# Nanobody variants against the RNase III domain of Ribonuclease 3 from Corynebacterium jeikeium

Target sequence: DHAPLLEAWGVDLPDDLLRLALTHRSFANENGHLPNNERLEFLGDAVLGLAVAEQLYRQFPERAESDISKMRSGVVNMYALADVARRLGMGDYILLGRGEMLTGGKDKHSILADSVESMLGAIYLHHG

Starting nanobody, numbered sequentially along the chain, as is the target: EVQLVESGGGLVQAGGSLRLSCVASGIELSLFSNAWYRQPPGNERDWVATIIFSLPLYADSVKGRFTVSRDNAKNTLYLQMNSLEPEDTATYYCWDALNRIWGQGTLVTVSS

Predicted complex (target, then binder):
């Protein structure tokens, strides 16, 4: 049941796209080499970067490029995204392989941050 | 206390415009996700627009007519509604994803 997660994000997504966004490569590999979320993460990284850069450009027209670049890095870094993911409880929704689960994968910064980006990729594809 | 307070609703003729505001108090609006929903009379709450990390998203029914924006310095989420239609009549609610709170709503009535 993904309804609480979608409510937390404030969007709606088709079930198949949401599941893809939550499918870590470790789970996919153990389950018949299903598609995984890496391509969505790739797309989401670009979406996030563009959206934040545009906001900073518009909001701080008097700041030098070096300043807004530093501000963007503070928002789109792995640790900031992992913090968002933890506050949303995303770790319980990410599909992980057994080994990854045993090493605490649902709490790893990289996996959590990547899931935020993959969700953004999915959201962008669906809502555009 | 922690709350989101919507304002700017009212009666407007079809084709008109309104700007809704949602001011957060007791919390700061996150940079993550804030949204507008609406509940038409006698119906369920429908999604209208969301802003996620500054990426605006819109329901098909409002694309091109509504604009969502957020000013974190003023702790305020906005919804600019243009070319209003009678079907836009609803109570509009503000949502903050990270703090998981709703506002009380503001009524918009669009007359033909």
């Amino acid at each position: 049941d993904h309804a609480p997660l979608l409510e937390a994000w404030g969007v709606d997504l088709p079930d198949d796209l949401l599941r893809l966004a939550l499918t870590h490569r470790s789970f996919a590999n153990e389950n018949g080499h299903l598609p995984n979320n890496e391509r969505l993460e790739f797309l989401g990284d670009a979406v996030l970067g563009l959206a934040v850069a545009e906001q900073l450009y518009r909001q701080f027209p008097e700041r030098a490029e070096s300043d807004i670049s530093k501000m963007r890095s503070g928002v789109v870094n792995m640790y900031a995204l992992a913090d968002v993911a933890r506050r949303l409880g995303m770790g319980d929704y990410i599909l992980l392989g057994r080994g990854e689960m045993l090493t605490g994968g649902k709490d790893k910064h990289s996996i959590l941050a990547d899931s935020v980006e993959s969700m953004l990729g999915a959201i962008y594809l669906h809502h555009g | 206390e922690v709350q989101l307070v919507e304002s700017g609703g009212g009666l407007v003729q079809a084709g008109g415009s309104l700007r809704l505001s949602c001011v957060a108090s007791g919390i700061e609006l996150s940079l993550f996700s804030n949204a507008w929903y609406r509940q038409p009379p006698g119906n369920e709450r429908d999604w209208v627009a969301t802003i996620i990390f500054s990426l605006p998203l819109y329901a098909d029914s409002v694309k091109g007519r509504f604009t969502v924006s957020r000013d974190n310095a003023k702790n305020t989420l906005y919804l600019q509604m243009n070319s209003l239609e009678p079907e836009d009549t609803a109570t509009y609610y503000c949502w903050d994803a990270l703090n998981r709170i709703w506002g009380q709503g503001t009524l918009v009535t669009v007359s033909s």

All structures here are predicted, and every statement about binding is computed from them rather than measured.

## Contacts around target Trp9 and Leu88

The starting nanobody serves as the template for Phe32Leu/Leu55Gly. Binder Phe32, in CDR1, rests against target Trp9, Val84 and Leu88, while Leu55, in CDR2, grazes target Val47, Ala51 and Tyr124. Should the binder carry both changes, its affinity is predicted to fall, so the template stays. No reliable pose emerges. Both changes remove hydrophobic bulk, and either could be responsible.

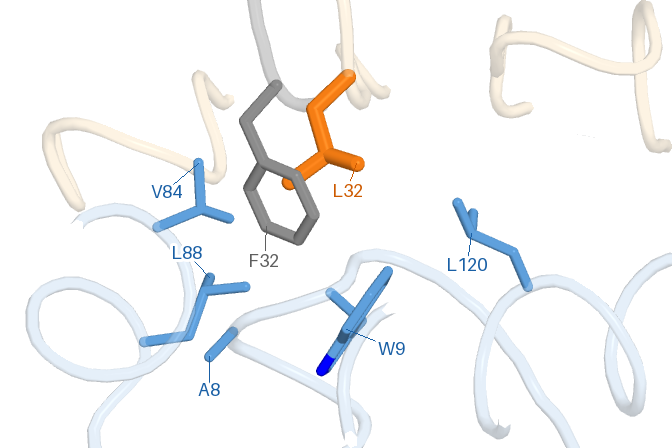
Phe32Leu near target Trp9, Val84 and Leu88, with the old side chain gray, the new one orange and target residues blue. The close-ups each come from a single predicted structure, whose polar contacts are dashed; a bond that most other predictions lack is treated as absent in the text.

Leu98Glu replaces a CDR3 leucine lying against target Arg87 and Leu88. It seems not to matter for predicted binding and is not kept. The glutamate forms a salt bridge with Arg87 but leaves Leu88, and binder Thr50 gains packing on target Gly10. The charge pair may simply offset the lost hydrophobic contact.

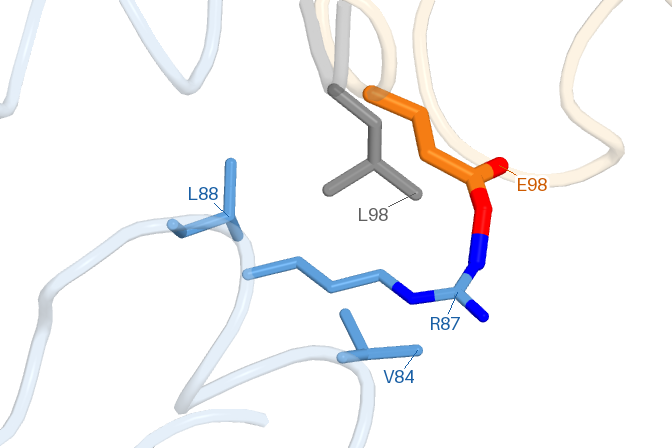
Leu98Glu beside target Val84, Arg87 and Leu88.

Ser33Met alters a CDR1 serine hydrogen-bonded to the backbone of target Trp9. The computed outcome is essentially no change, and the template stands. Methionine packs against target Trp9 and Leu88, and binder Tyr37 and Trp47 gain contacts. However, binder Phe32 and Arg100 let go of Leu88, and Ile52 of Trp9, so gains and losses probably cancel.

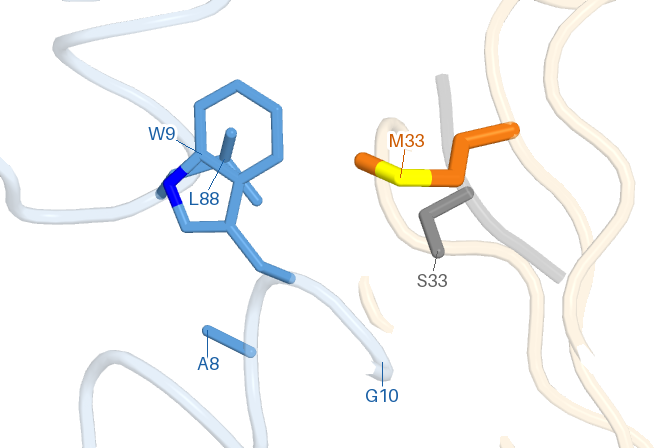
Ser33Met among target Ala8, Trp9, Gly10 and Leu88.

## The CDR2 tip and the CDR1 and CDR3 contacts

In Ser54Trp/Arg100Lys, the outgoing CDR2 serine touches target Ala51 and hydrogen-bonds to Gln55, while the CDR3 arginine bonds to the backbone of target Arg87 and Leu88. Swap these in and the nanobody is predicted to be a stronger binder, making this the new template. Trp54 spreads over target Ala51, Val52 and Gln55, whereas Lys100 holds no lasting contact. The indole's broader coverage of the helix is a plausible cause, though the changes are not separated.

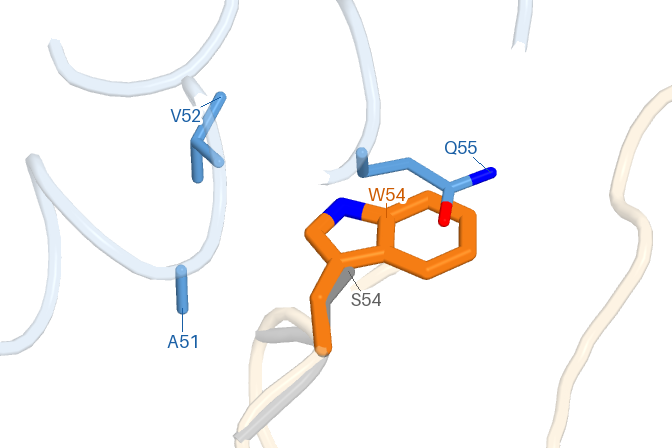
Ser54Trp against target Ala51, Val52 and Gln55.

Trp54Ser/Leu57Lys removes that indole and replaces a CDR2 leucine resting on target Ile123. Given this pair, the variant is expected to fall short of the template and is set aside. Ser54 regains its bond to target Gln55 but does not reach Val52. Lys57 lies against target His127 instead of Ile123, and binder Ile52 loses target Leu120. Thinner hydrophobic packing may explain the drop.

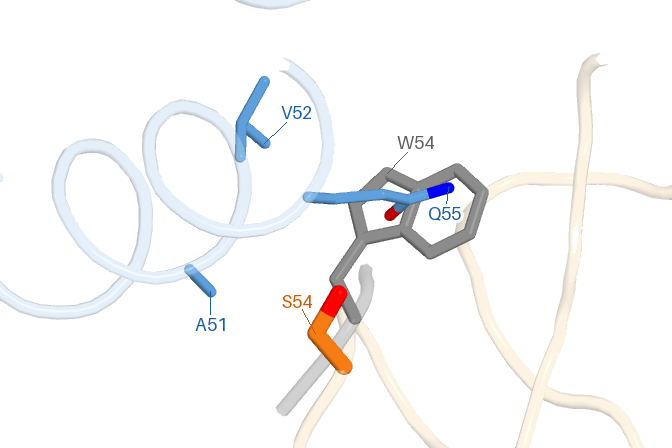
Trp54Ser with target Ala51, Val52 and Gln55.

Phe32Trp/Lys100Asp changes the ring seated on target Trp9, Val84 and Leu88, along with a lysine that has no regular partner. With these changes, predicted affinity falls, and neither is retained. The complex cannot be modelled with confidence. Tryptophan may crowd the phenylalanine's site, or aspartate may sit poorly near the target backbone carbonyls that the earlier arginine reached.

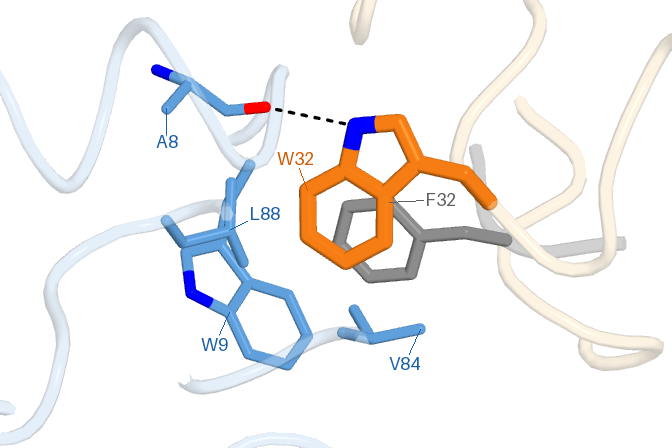
Phe32Trp near target Ala8, Trp9, Val84 and Leu88.

Phe53Tyr adds a hydroxyl to a CDR2 ring nestled among target Leu48, Leu81, Val84 and Leu120. It seems to help predicted binding and enters the template. Tyrosine keeps Leu48 and Leu81 and exchanges the others for target Val75. No new hydrogen bond appears, so the benefit may come from a better seating of the ring.

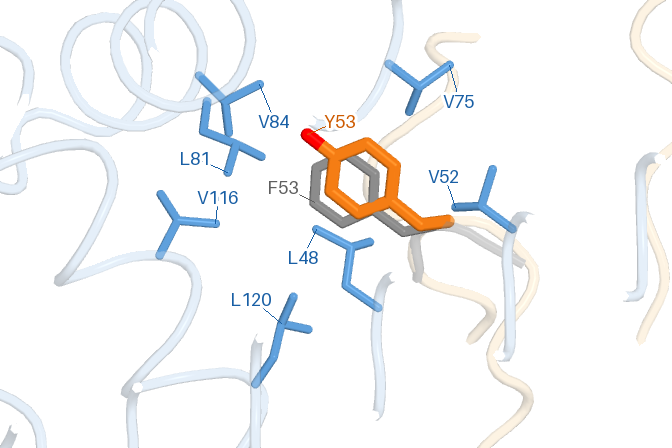
Phe53Tyr among target Leu48, Val75, Leu81, Val84 and Leu120.

Trp54Ser/Pro56Lys changes the tryptophan, now lying on target Val52 and Gln55, and a CDR2 proline with no persistent contact. The computed outcome is a large improvement, and this variant becomes the template. Ser54 hydrogen-bonds to target Glu54 and the backbone of Ala51, and packs against both and Gln55. Binder Leu31, Trp47 and Thr50 gain packing on target Gln55, Asp12 and Gly10 respectively, although Ile52 and Tyr53 each lose some.

Lys56 has no stable partner either. Since the earlier return to serine came with a predicted loss, context appears to matter: removing proline may let the loop settle differently, though Tyr53 and Leu57 also distinguish this variant from that one.

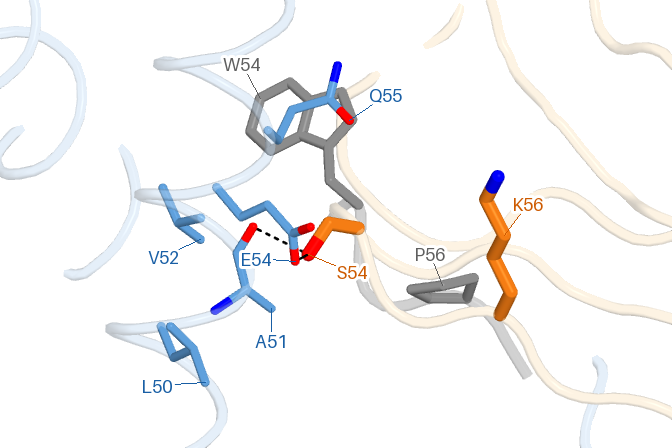
Trp54Ser/Pro56Lys beside target Ala51, Val52, Glu54 and Gln55.

## Hydrogen bonds across the interface

Ser33Tyr/Ser54Gly replaces the serine bonded to the target Trp9 backbone and the one bonded to target Ala51 and Glu54. Swap in both and the nanobody ends up a much weaker binder in the prediction, so the template holds. No credible pose is found. Glycine has no hydroxyl to offer and tyrosine may be too bulky, but their effects cannot be told apart.

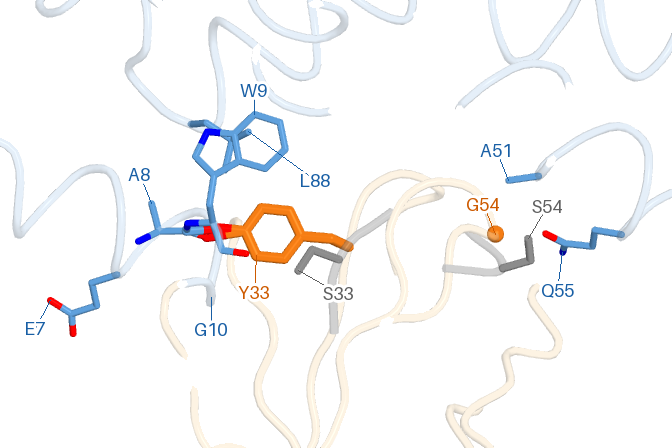
Ser33Tyr/Ser54Gly with target Trp9, Gly10, Ala51 and Gln55.

Ser33Pro changes only the serine bonded to target Trp9. This variant is expected to fall far short of the template and is dropped. Its placement on the target is uncertain. Methionine was tolerated here on the starting template, so the missing hydroxyl is probably not the whole explanation. Proline also removes the backbone NH and may distort CDR1.

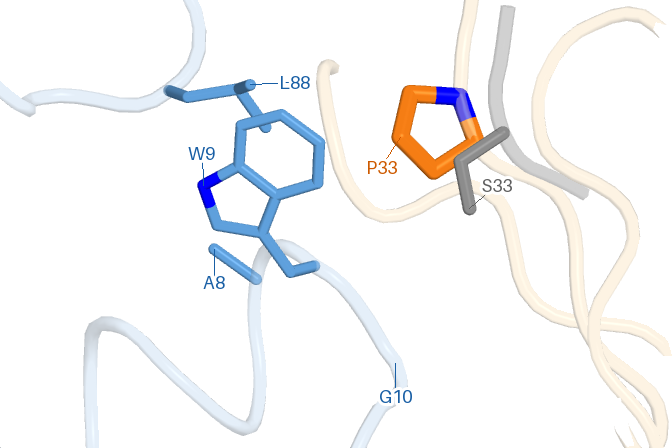
Ser33Pro near target Ala8, Trp9, Gly10 and Leu88.

Asn99Ser shortens a CDR3 residue that hydrogen-bonds to target Arg87. Should the binder carry it, its modelled affinity falls sharply, so Asn99 stays. Serine only brushes Arg87, and binder Trp95 loses its bond to the target Ala8 backbone. A new bond from the binder Asn72 backbone to target Gln59 does not compensate. Asparagine's longer reach likely helps hold CDR3 in place.

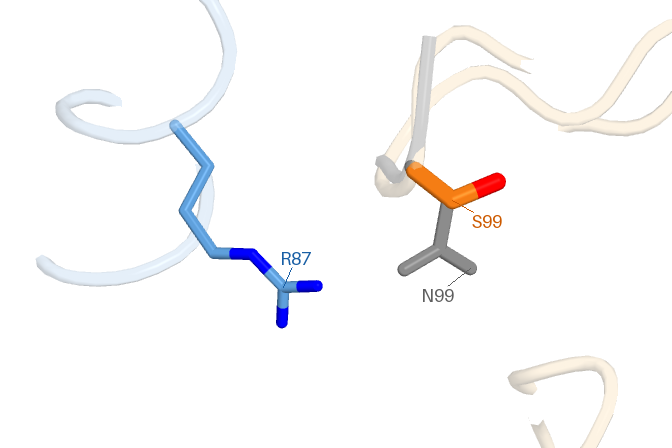
Asn99Ser beside target Arg87.

## CDR2 together with CDR3

Ile52Leu/Lys100Glu changes a CDR2 isoleucine in light contact with target Trp9, Val11, Leu120 and Ile123, and a lysine that now bonds to the target Arg87 backbone. The pair seems to hurt predicted binding badly and is discarded. Leu52 packs more closely on Trp9, Leu120 and Ile123, but Glu100 only skims Arg87. Binder Asn99 loses its bond to Arg87, and Trp95 its bond to target Ala8. Glutamate cannot donate a hydrogen bond as lysine does, which may loosen CDR3, although leucine could also shift the pose.

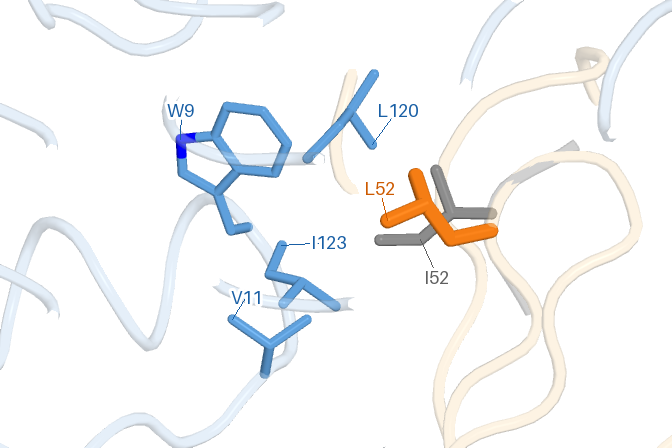
Ile52Leu among target Trp9, Val11, Leu120 and Ile123.

Lys56Pro/Lys100Arg restores the starting residues in place of Lys56, which has no regular target contact, and Lys100, bonded to the target Arg87 backbone. The predicted outcome is a loss, and both lysines remain. Pro56 makes no lasting contact, while Arg100 bonds to the backbone of target Arg87 and Leu88. Yet binder Leu55 leaves target Ala51, and the Trp95–Ala8 and Asn99–Arg87 bonds to the target disappear. One or both lysines may therefore help by positioning other residues.

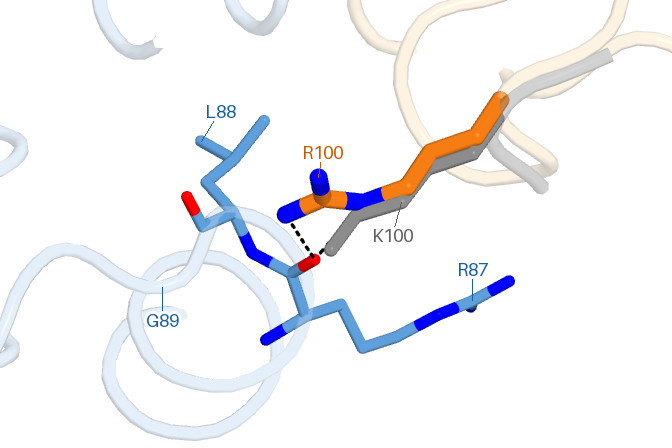
Lys100Arg beside target Arg87, Leu88 and Gly89.

Leu55Gly/Leu98Asp removes one leucine resting on target Val47 and Ala51 and another lying against target Val84 and Arg87, with a backbone bond to the latter. Swap these in and predicted binding is far weaker, leaving the template as it is. No dependable pose results. Glutamate was tolerated at binder position 98 earlier, which casts suspicion on Gly55, but aspartate is shorter and the template has since changed.

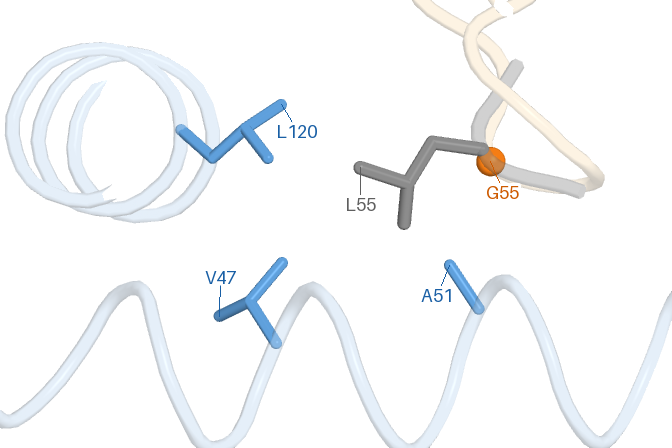
Leu55Gly near target Val47, Ala51 and Leu120, with the variant overlaid on the template's pose.

Ser54Asn/Ala97Leu enlarges the serine bonded to target Ala51 and Glu54 and a CDR3 alanine that just reaches target Ala8 and Leu88. Given these changes, the variant is expected to bind far less well than the template and is not adopted. The prediction settles on no trustworthy pose. Either side chain could push its loop away from the target.

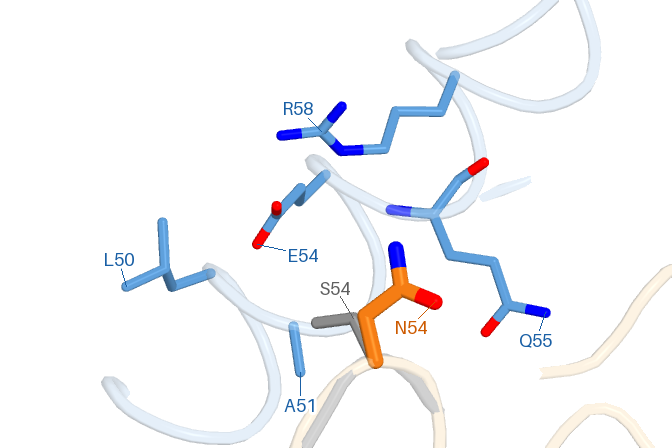
Ser54Asn beside target Ala51, Glu54, Gln55 and Arg58.

## CDR2 from base to tip

Thr50His/Ile52Met changes a threonine that packs on target Gly10 and bonds to its backbone, plus the isoleucine loosely touching target Trp9, Val11, Leu120 and Ile123. With both in place, predicted affinity drops steeply, and the template is retained. There is no reliable pose to inspect. Histidine may not fit so close to the target backbone, and methionine lacks isoleucine's rigid branching.

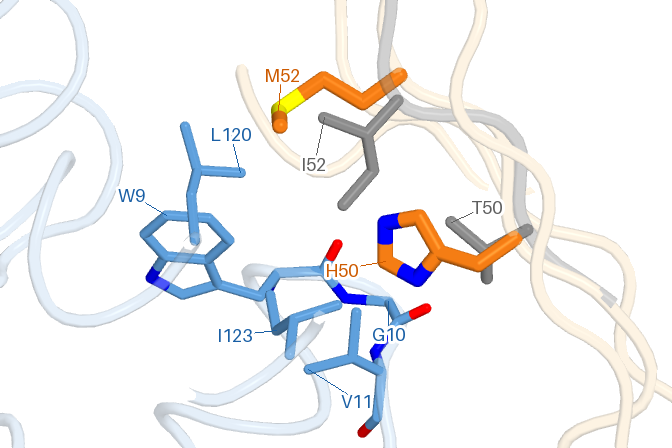
Thr50His/Ile52Met near target Trp9, Gly10, Val11, Leu120 and Ile123, superimposed on the template's pose.

Ile52Trp puts an indole in place of that same lightly contacting isoleucine. It seems to hurt predicted binding severely and is not kept. No convincing complex forms in the model. Light contact evidently need not mean room for a large ring. Leucine and methionine also appeared in much poorer variants, each with a second change, so isoleucine's compact, β-branched shape may matter.

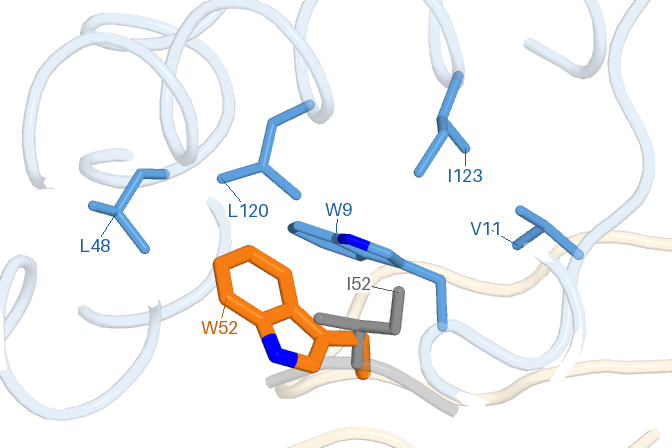
Ile52Trp among target Trp9, Val11, Leu48, Leu120 and Ile123.

Thr50Asp/Ser54Arg places charges on the residues that bond to the target Gly10 backbone and to target Ala51 and Glu54. The computed outcome is a large loss, and the template is unchanged. The pose is again uncertain. Aspartate may be costly to bury against the backbone, and arginine may be too long for the serine's niche despite the nearby target glutamate.

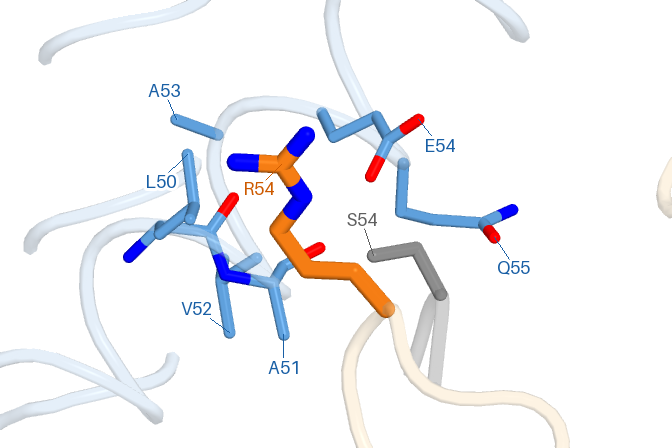
Thr50Asp/Ser54Arg shown at position 54 near target Ala51, Glu54 and Gln55, with the variant placed on the template's pose.

## The complex and its interface

The best design overall is the template established by Trp54Ser/Pro56Lys. Relative to the start it carries Phe53Tyr/Pro56Lys/Arg100Lys, and it is predicted to bind far better, with a confidently modelled interface.

Its sequence: EVQLVESGGGLVQAGGSLRLSCVASGIELSLFSNAWYRQPPGNERDWVATIIYSLKLYADSVKGRFTVSRDNAKNTLYLQMNSLEPEDTATYYCWDALNKIWGQGTLVTVSS

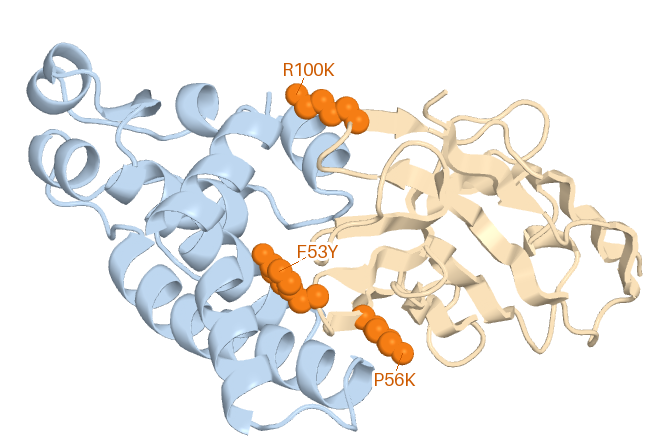
The whole final complex, with the target pale blue, the binder pale orange and side chains that differ from the start as orange spheres.

The predictions favor hydrophobic side chains of closely matched size against the target's helices. Binder Phe32 covers target Trp9, Val84 and Leu88, and Tyr53 sits among target Leu48, Ala51, Val52 and Val75. Binder Leu55 lies on target Val47 and Ala51, and Leu57 on target Val11, Ile123 and His127. Of these binder residues, only Tyr53 is backed by an isolated change.

They also favor well-placed hydrogen bonds. Binder Ser33, Trp47, Thr50 and Trp95 engage the target backbone from Glu7 to Gly10, while the small Ser54 bonds to target Ala51 and Glu54, in a loop with lysine rather than proline at 56. Target Arg87 is held by binder Leu98, Asn99 and Lys100, with asparagine clearly preferred over serine at 99.

On the binder, the predictions argue most directly against Pro33, Trp52 and Ser99. With less certainty, because the changes came in pairs, they also disfavor glycine at 54 or 55, resizing Phe32, replacing Thr50, enlarging Ala97 or the final template's Ser54, lysine at 57 and an acidic side chain at 100.